# Nanobody variants against a manganese transport regulator

The target was the manganese transport regulator from Bacillales: MVISANKEKYLIEIYSNQDNEGYTRVSDLAKSLQVSVPSVSKMAKKLKDEELIEFQRYKMIKLTEKGEEVCKHLLENRHVLVQFLRYIGVDEDKVENEVKSIENTFSRDVIHLIDRFLKNTSME

The starting nanobody, numbered sequentially along its chain, was: EVQLVESGGGLVQPGRSLTLSCAASNSRVSYALMGWYRQAPGKQRELVAAIELEFTYYADSVKGRFTISRDNAKNSIYLQMNSLRPEDTALYYCARLSPVHPLVPVVWGQGTQVTVSS

Co-folded model of the target and the binder:
Amino acid sequence: MVISANKEKYLIEIYSNQDNEGYTRVSDLAKSLQVSVPSVSKMAKKLKDEELIEFQRYKMIKLTEKGEEVCKHLLENRHVLVQFLRYIGVDEDKVENEVKSIENTFSRDVIHLIDRFLKNTSME
Amino acid sequence: EVQLVESGGGLVQPGRSLTLSCAASNSRVSYALMGWYRQAPGKQRELVAAIELEFTYYADSVKGRFTISRDNAKNSIYLQMNSLRPEDTALYYCARLSPVHPLVPVVWGQGTQVTVSS
Repeated sequence: MVISANKEKYLIEIYSNQDNEGYTRVSDLAKSLQVSVPSVSKMAKKLKDEELIEFQRYKMIKLTEKGEEVCKHLLENRHVLVQFLRYIGVDEDKVENEVKSIENTFSRDVIHLIDRFLKNTSME
Repeated sequence: EVQLVESGGGLVQPGRSLTLSCAASNSRVSYALMGWYRQAPGKQRELVAAIELEFTYYADSVKGRFTISRDNAKNSIYLQMNSLRPEDTALYYCARLSPVHPLVPVVWGQGTQVTVSS
């Protein structure tokens, strides 16, 4: 599934900011993403149309099962890239910025191959 | 409003162990990037350990001695600190980190003091 970098940013933020009931407030998203509430509402409508979120009642968002799986895959892929950059010797204080630069550039197939490389290397 | 409450700090002798706890409210720790920071007197606050999904990260100075863990049922994270040294003396903070701007804390606890001394 191809998801734009901007949509990924919103999805990951929704996933991370869930309250005890599994909801994320539009206003909280606006604050953490440093964007306007109307911008969040517009993106939320797009995500709902793609069946990635439901429940937009009282400015509350809840991920669907599909949306949650997408978020888990995005975070898992980011961790693979972090491990790879550390393995090849990227300075710890630069790893996150370098991951941010490349995380939406590599195809899922390439990230999968990197993951397999890392797992085979750690088995040595 | 997300709140983080640390506990478990204290005075201990070198070589001993402590477990720090951080209870979260209005935020699910299972879905968050959570971390422990520490600030020694006269030094900058530094990341000690972090956890997201099944992945953990440790500062080099604590690898092999400290373990971060999560209990989703209690909505809490922990820092098991073994083989404590005087240089581990610091105010320890629980934090929730930004998933978009990594290593940028967005919520802090009040902190719990750990003192390692004879």

All structures and binding outcomes here were computed, and none was measured.

## The three CDR loops

Round 1 made the binder substitutions Y31N+F55M+V100W. In CDR1, Y31 lay against target Y15 and Q18 and hydrogen-bonded to E68. In CDR2, F55 rested on target E76 and H79. In CDR3, V100 touched target K9 and bonded through its backbone to K100. The variant was predicted to bind more weakly, so the start remained the baseline. It could not be placed reliably on the target, leaving the cause unresolved.

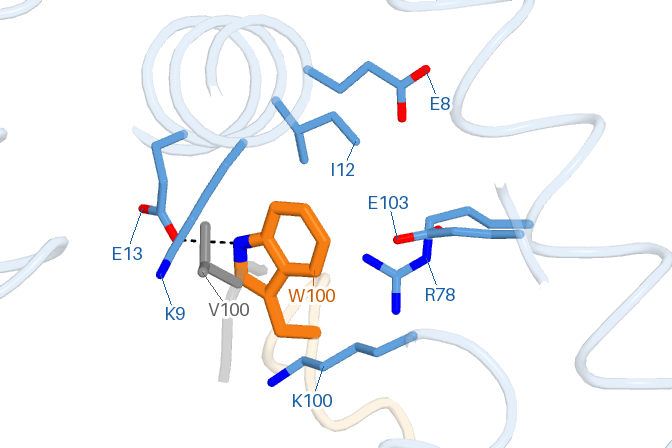
V100W near target K9, E13 and K100, with the old side chain gray, the new one orange and target residues blue. In every panel, a dashed line is a polar contact in that particular model; the text goes by what most predictions agree on, which may be fewer bonds.

Round 2 tried Y31W+P102H, changing the same tyrosine and a CDR3 proline that leaned on target E96. This pair was also predicted to weaken binding. No dependable pose emerged, though tryptophan may have been too bulky, or losing proline may have loosened the loop.

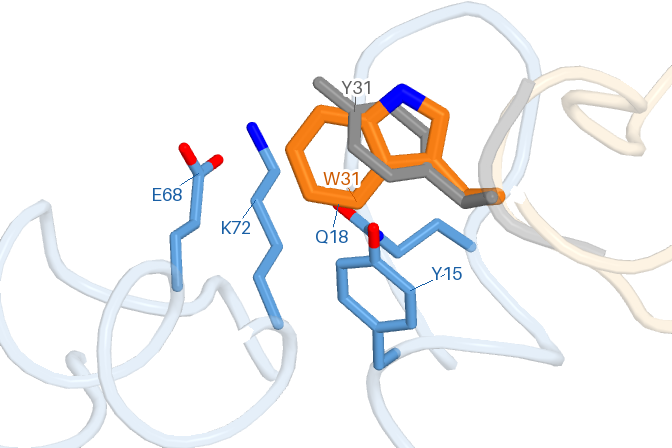
Y31W with target Y15, Q18, E68 and K72.

In round 3, L33E+F55R replaced a binder leucine that grazed target S16 and the ring lying on target E76 and H79. Predicted binding was far weaker, and the binder's placement was uncertain. Both substitutions put charges in hydrophobic positions, which could be costly if they were shielded from water.

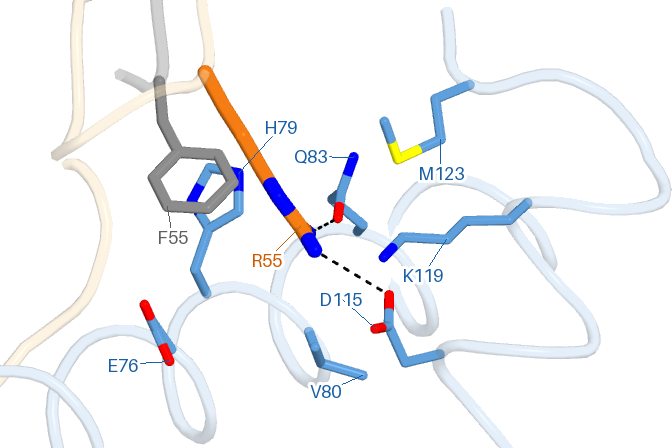
F55R with target E76, H79, V80 and Q83.

Round 4 combined N26Y+L53S+Y57W. Binder L53 sat against target Y15 and L75, whereas N26 only brushed target D19 and N20, and Y57 skimmed target R86. The variant was predicted to bind far more weakly, and the start stayed the baseline. Loss of the leucine's hydrophobic contact was a plausible cause, but there was no trustworthy pose or single substitution to confirm it.

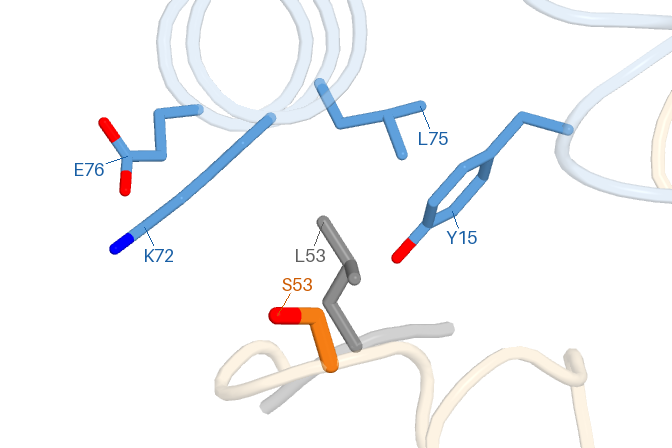
L53S with target Y15, K72, L75 and E76.

## CDR1 and the target's Y15 to N20 stretch

Round 5 tested Y31T alone, removing the ring that met target Y15 and Q18 and bonded to E68. It was predicted to strengthen binding and became the baseline. T31 still touched target Y15 and now hydrogen-bonded to its backbone and to Q18. Elsewhere, the backbone of binder S27 gained a bond to target N20, while binder H101 lost one to target K100. Threonine holds its hydroxyl close to the main chain, which probably suited the short reach to these partners.

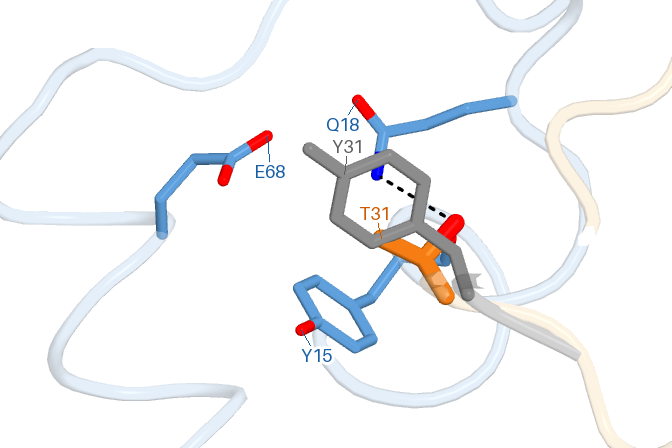
Y31T with target Y15, Q18 and E68.

Round 6 introduced S27F+H101N. Binder S27 had its backbone bond to target N20, and H101 lightly touched target S32 and L33. Predicted binding was essentially unchanged, and the pair was not kept. F27 only skirted target Q18, D19 and N20, and N101 grazed target S32. Binder R28 gained a hydrogen bond to the backbone of target D19, while binder N26 lost its backbone bond to target N20, so gains and losses may have cancelled.

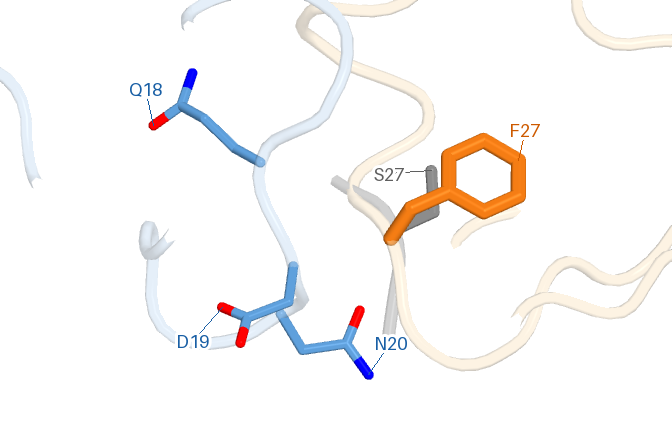
S27F with target Q18, D19 and N20.

Round 7 made L33I at the binder leucine that just reached target S16. The variant was predicted to bind more weakly and was dropped. Isoleucine made the same faint contact, but binder R28 lost its hydrogen bond to the backbone of target N20. Branching nearer the main chain may have shifted CDR1, letting a conservative substitution act at a distance.

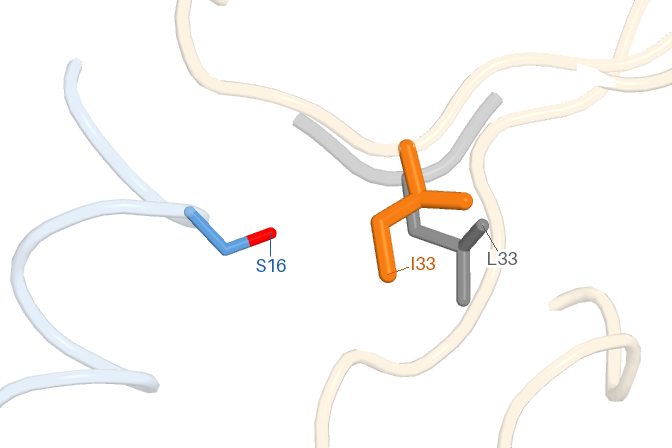
Binder L33I with target S16.

## CDR2 and CDR3 along the target's helices

Round 8 paired F55L+R96Y. Binder F55 covered target E76 and H79, and R96 in CDR3 touched and hydrogen-bonded to target N17. The pair was predicted to weaken binding greatly and was discarded. With no reliable model of the complex, either the missing flat ring or the missing arginine could have been responsible.

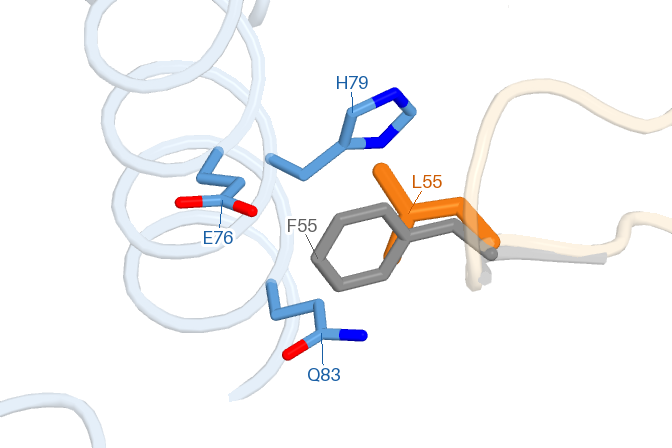
F55L laid onto the baseline's pose, with target E76, H79 and Q83.

Round 9 brought in S27I+F55Y+P105Y. Binder S27 bonded through its backbone to target N20, F55 lay on target E76 and H79, and P105 had no lasting target contact. The variant was predicted to bind more tightly, and all three substitutions entered the baseline.

I27 now rested on target N17, Y55 kept the phenylalanine's partners, and Y105 reached target K31 and S32. Target L33 also gained a contact from binder V100 and a hydrogen bond to its backbone from binder H101. The wider CDR3 footprint may have helped, though no substitution could be credited separately.

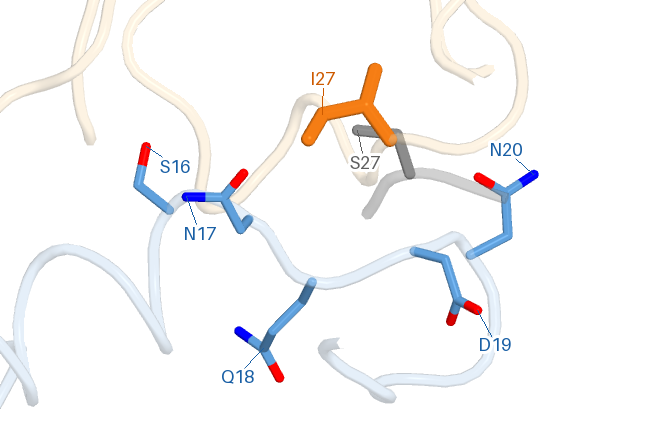
S27I with target S16 through N20.

Round 10 applied Y55H+Y105Q to the tyrosines lying on target E76 and H79 and on target K31 and S32, respectively. Predicted binding held level, so the baseline kept both tyrosines. H55 retained its position's contacts and added a hydrogen bond to target E76, which binder L53 now also touched. Q105 lay against target S32 and Q34. Histidine's ring apparently could stand in for tyrosine's.

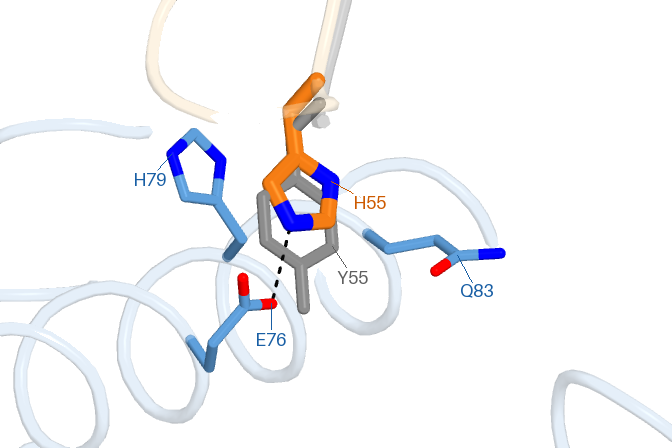
Y55H with target E76, H79 and Q83.

Round 11 tested E52L, at a CDR2 glutamate that pressed against target L75 and hydrogen-bonded to H79. It was predicted to weaken binding sharply, and E52 was retained. Leucine preserved the contact with target L75, but its side chain could form no hydrogen bond. Since this was the only substitution, the polar link to target H79 was probably an important anchor.

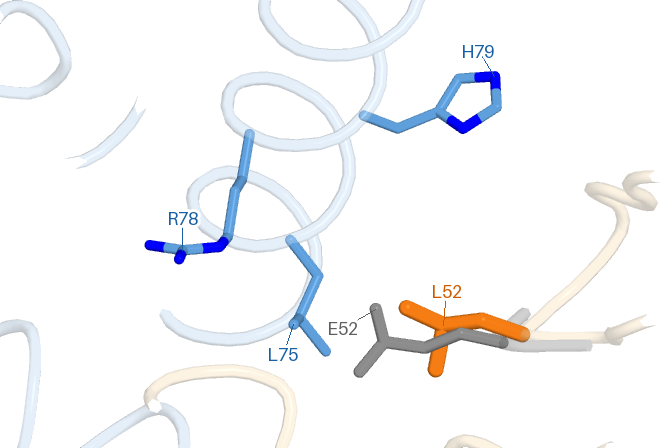
E52L with target L75, R78 and H79.

## The rim of the interface

Round 12 tried H101L+Y105H. Binder H101 touched target L33 and Q34 and bonded to the backbone of that leucine, while Y105 lay on target K31 and S32. Binding was predicted to stay about the same, and the baseline stood. Both new side chains kept the same neighbors, although L101 lacked the hydrogen bond. Covering this surface seemed to matter more than that bond.

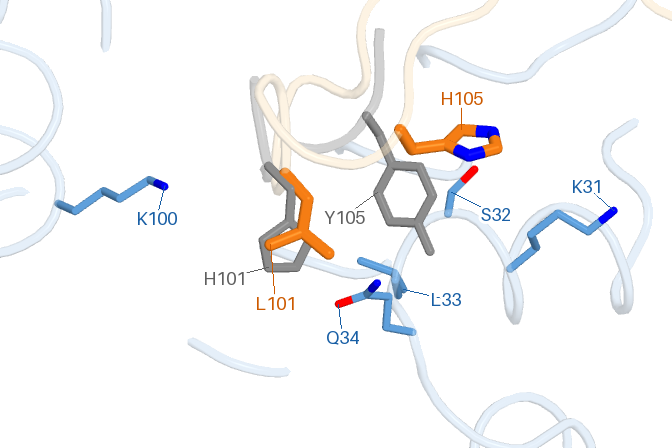
H101L+Y105H with target K31, S32, L33 and Q34.

In round 13, E54R reversed the charge of a CDR2 residue with no persistent target contact. Predicted binding hardly moved, and the substitution was left out. Arginine found no stable partner either, suggesting that this position contributed little to the interface.

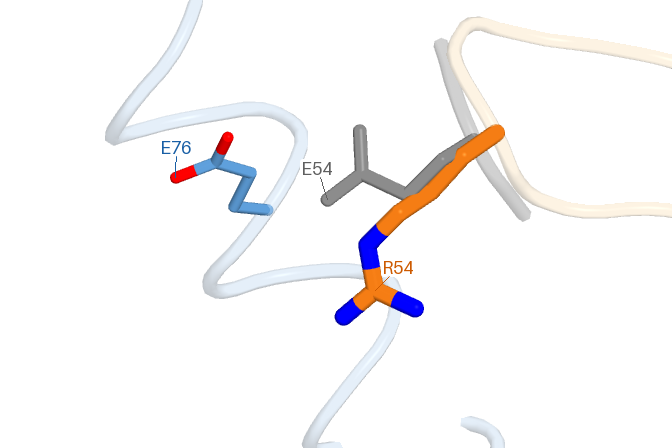
E54R with target E76.

Round 14 made L103E+V104T in CDR3, where L103 had no regular target partner and V104 brushed target Q34. The pair was predicted to strengthen binding and joined the baseline. T104 hydrogen-bonded to target Q34, while binder E103 sat near the likewise negative target E96. Threonine added a hydroxyl to a valine-like shape, and its bond may have outweighed any repulsion, but the two substitutions were not tested apart.

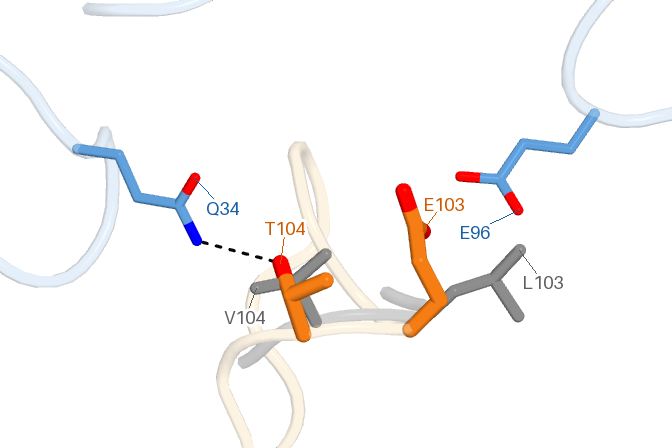
L103E+V104T with target Q34 and E96.

Round 15 tested Y57T, at a CDR2 tyrosine in glancing contact with target R86 and E92. Predicted binding was similar, so Y57 stayed. T57 had no consistent target contact, binder P99 lost its backbone bond to target R78, and binder E103 was no longer close to target E96. The lost bond and the eased repulsion may have offset each other.

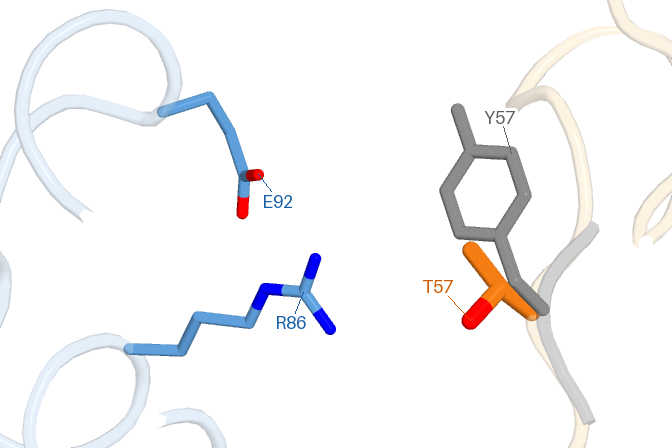
Y57T with target R86 and E92.

## The arginines of CDR1 and CDR3

Round 16 combined I27S+R28H+R96N. Binder I27 touched target N17, and R28 bonded backbone to backbone with target Q18 and also to the backbone of N20. In this baseline, R96 formed a salt bridge with target E13 and lay against S16, bonding to its side chain and backbone. The variant was predicted to bind far more weakly and was rejected. Its pose was unresolved, but the shorter side chains may have been unable to sustain this polar network.

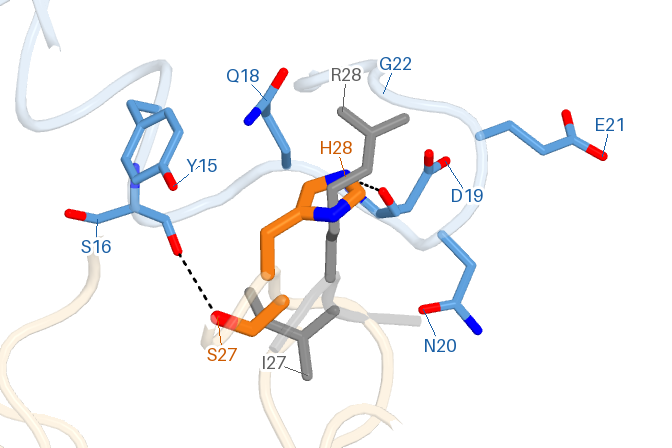
I27S+R28H with target Q18, D19, N20 and their neighbors.

## The whole interface

The best design was the baseline from round 14, carrying S27I+Y31T+F55Y+L103E+V104T+P105Y. It was predicted to bind far more tightly than the start.

Its sequence was: EVQLVESGGGLVQPGRSLTLSCAASNIRVSTALMGWYRQAPGKQRELVAAIELEYTYYADSVKGRFTISRDNAKNSIYLQMNSLRPEDTALYYCARLSPVHPETYVVWGQGTQVTVSS

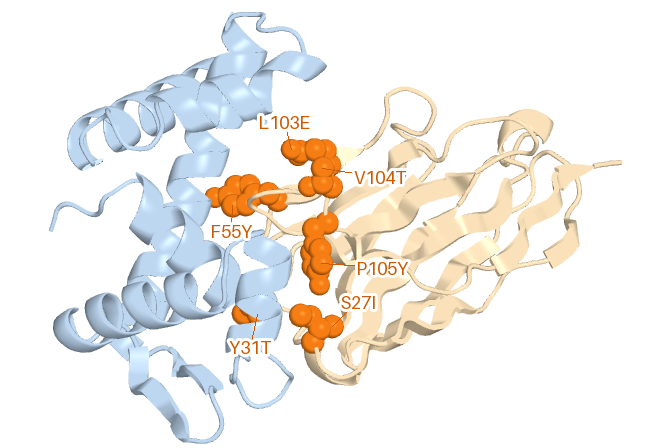
The whole final complex, with the target pale blue, the binder pale orange and side chains that differ from the start as orange spheres.

The predictions favored threonine at binder position 31, bonding to target Y15 and Q18, and glutamate at 52, bonding to target H79. Single substitutions supported both, as well as leucine over isoleucine at binder position 33. Less directly, they favored a hydrophobic residue at 53 against target Y15 and L75, an aromatic ring at 55 over target E76 and H79, and arginines at 28 and 96 along target E13 to N20.

In CDR3, the favored design held P99 and V100 against the target helix bearing K9 and E13, offered target Q34 a hydroxyl from 104, and reached target S32 from 105. Binder positions 54, 57, 101 and 105 tolerated some variety. The predictions argued against a nonpolar replacement for E52, and against combinations that removed the ring at 55, shrank L53 or replaced the arginines.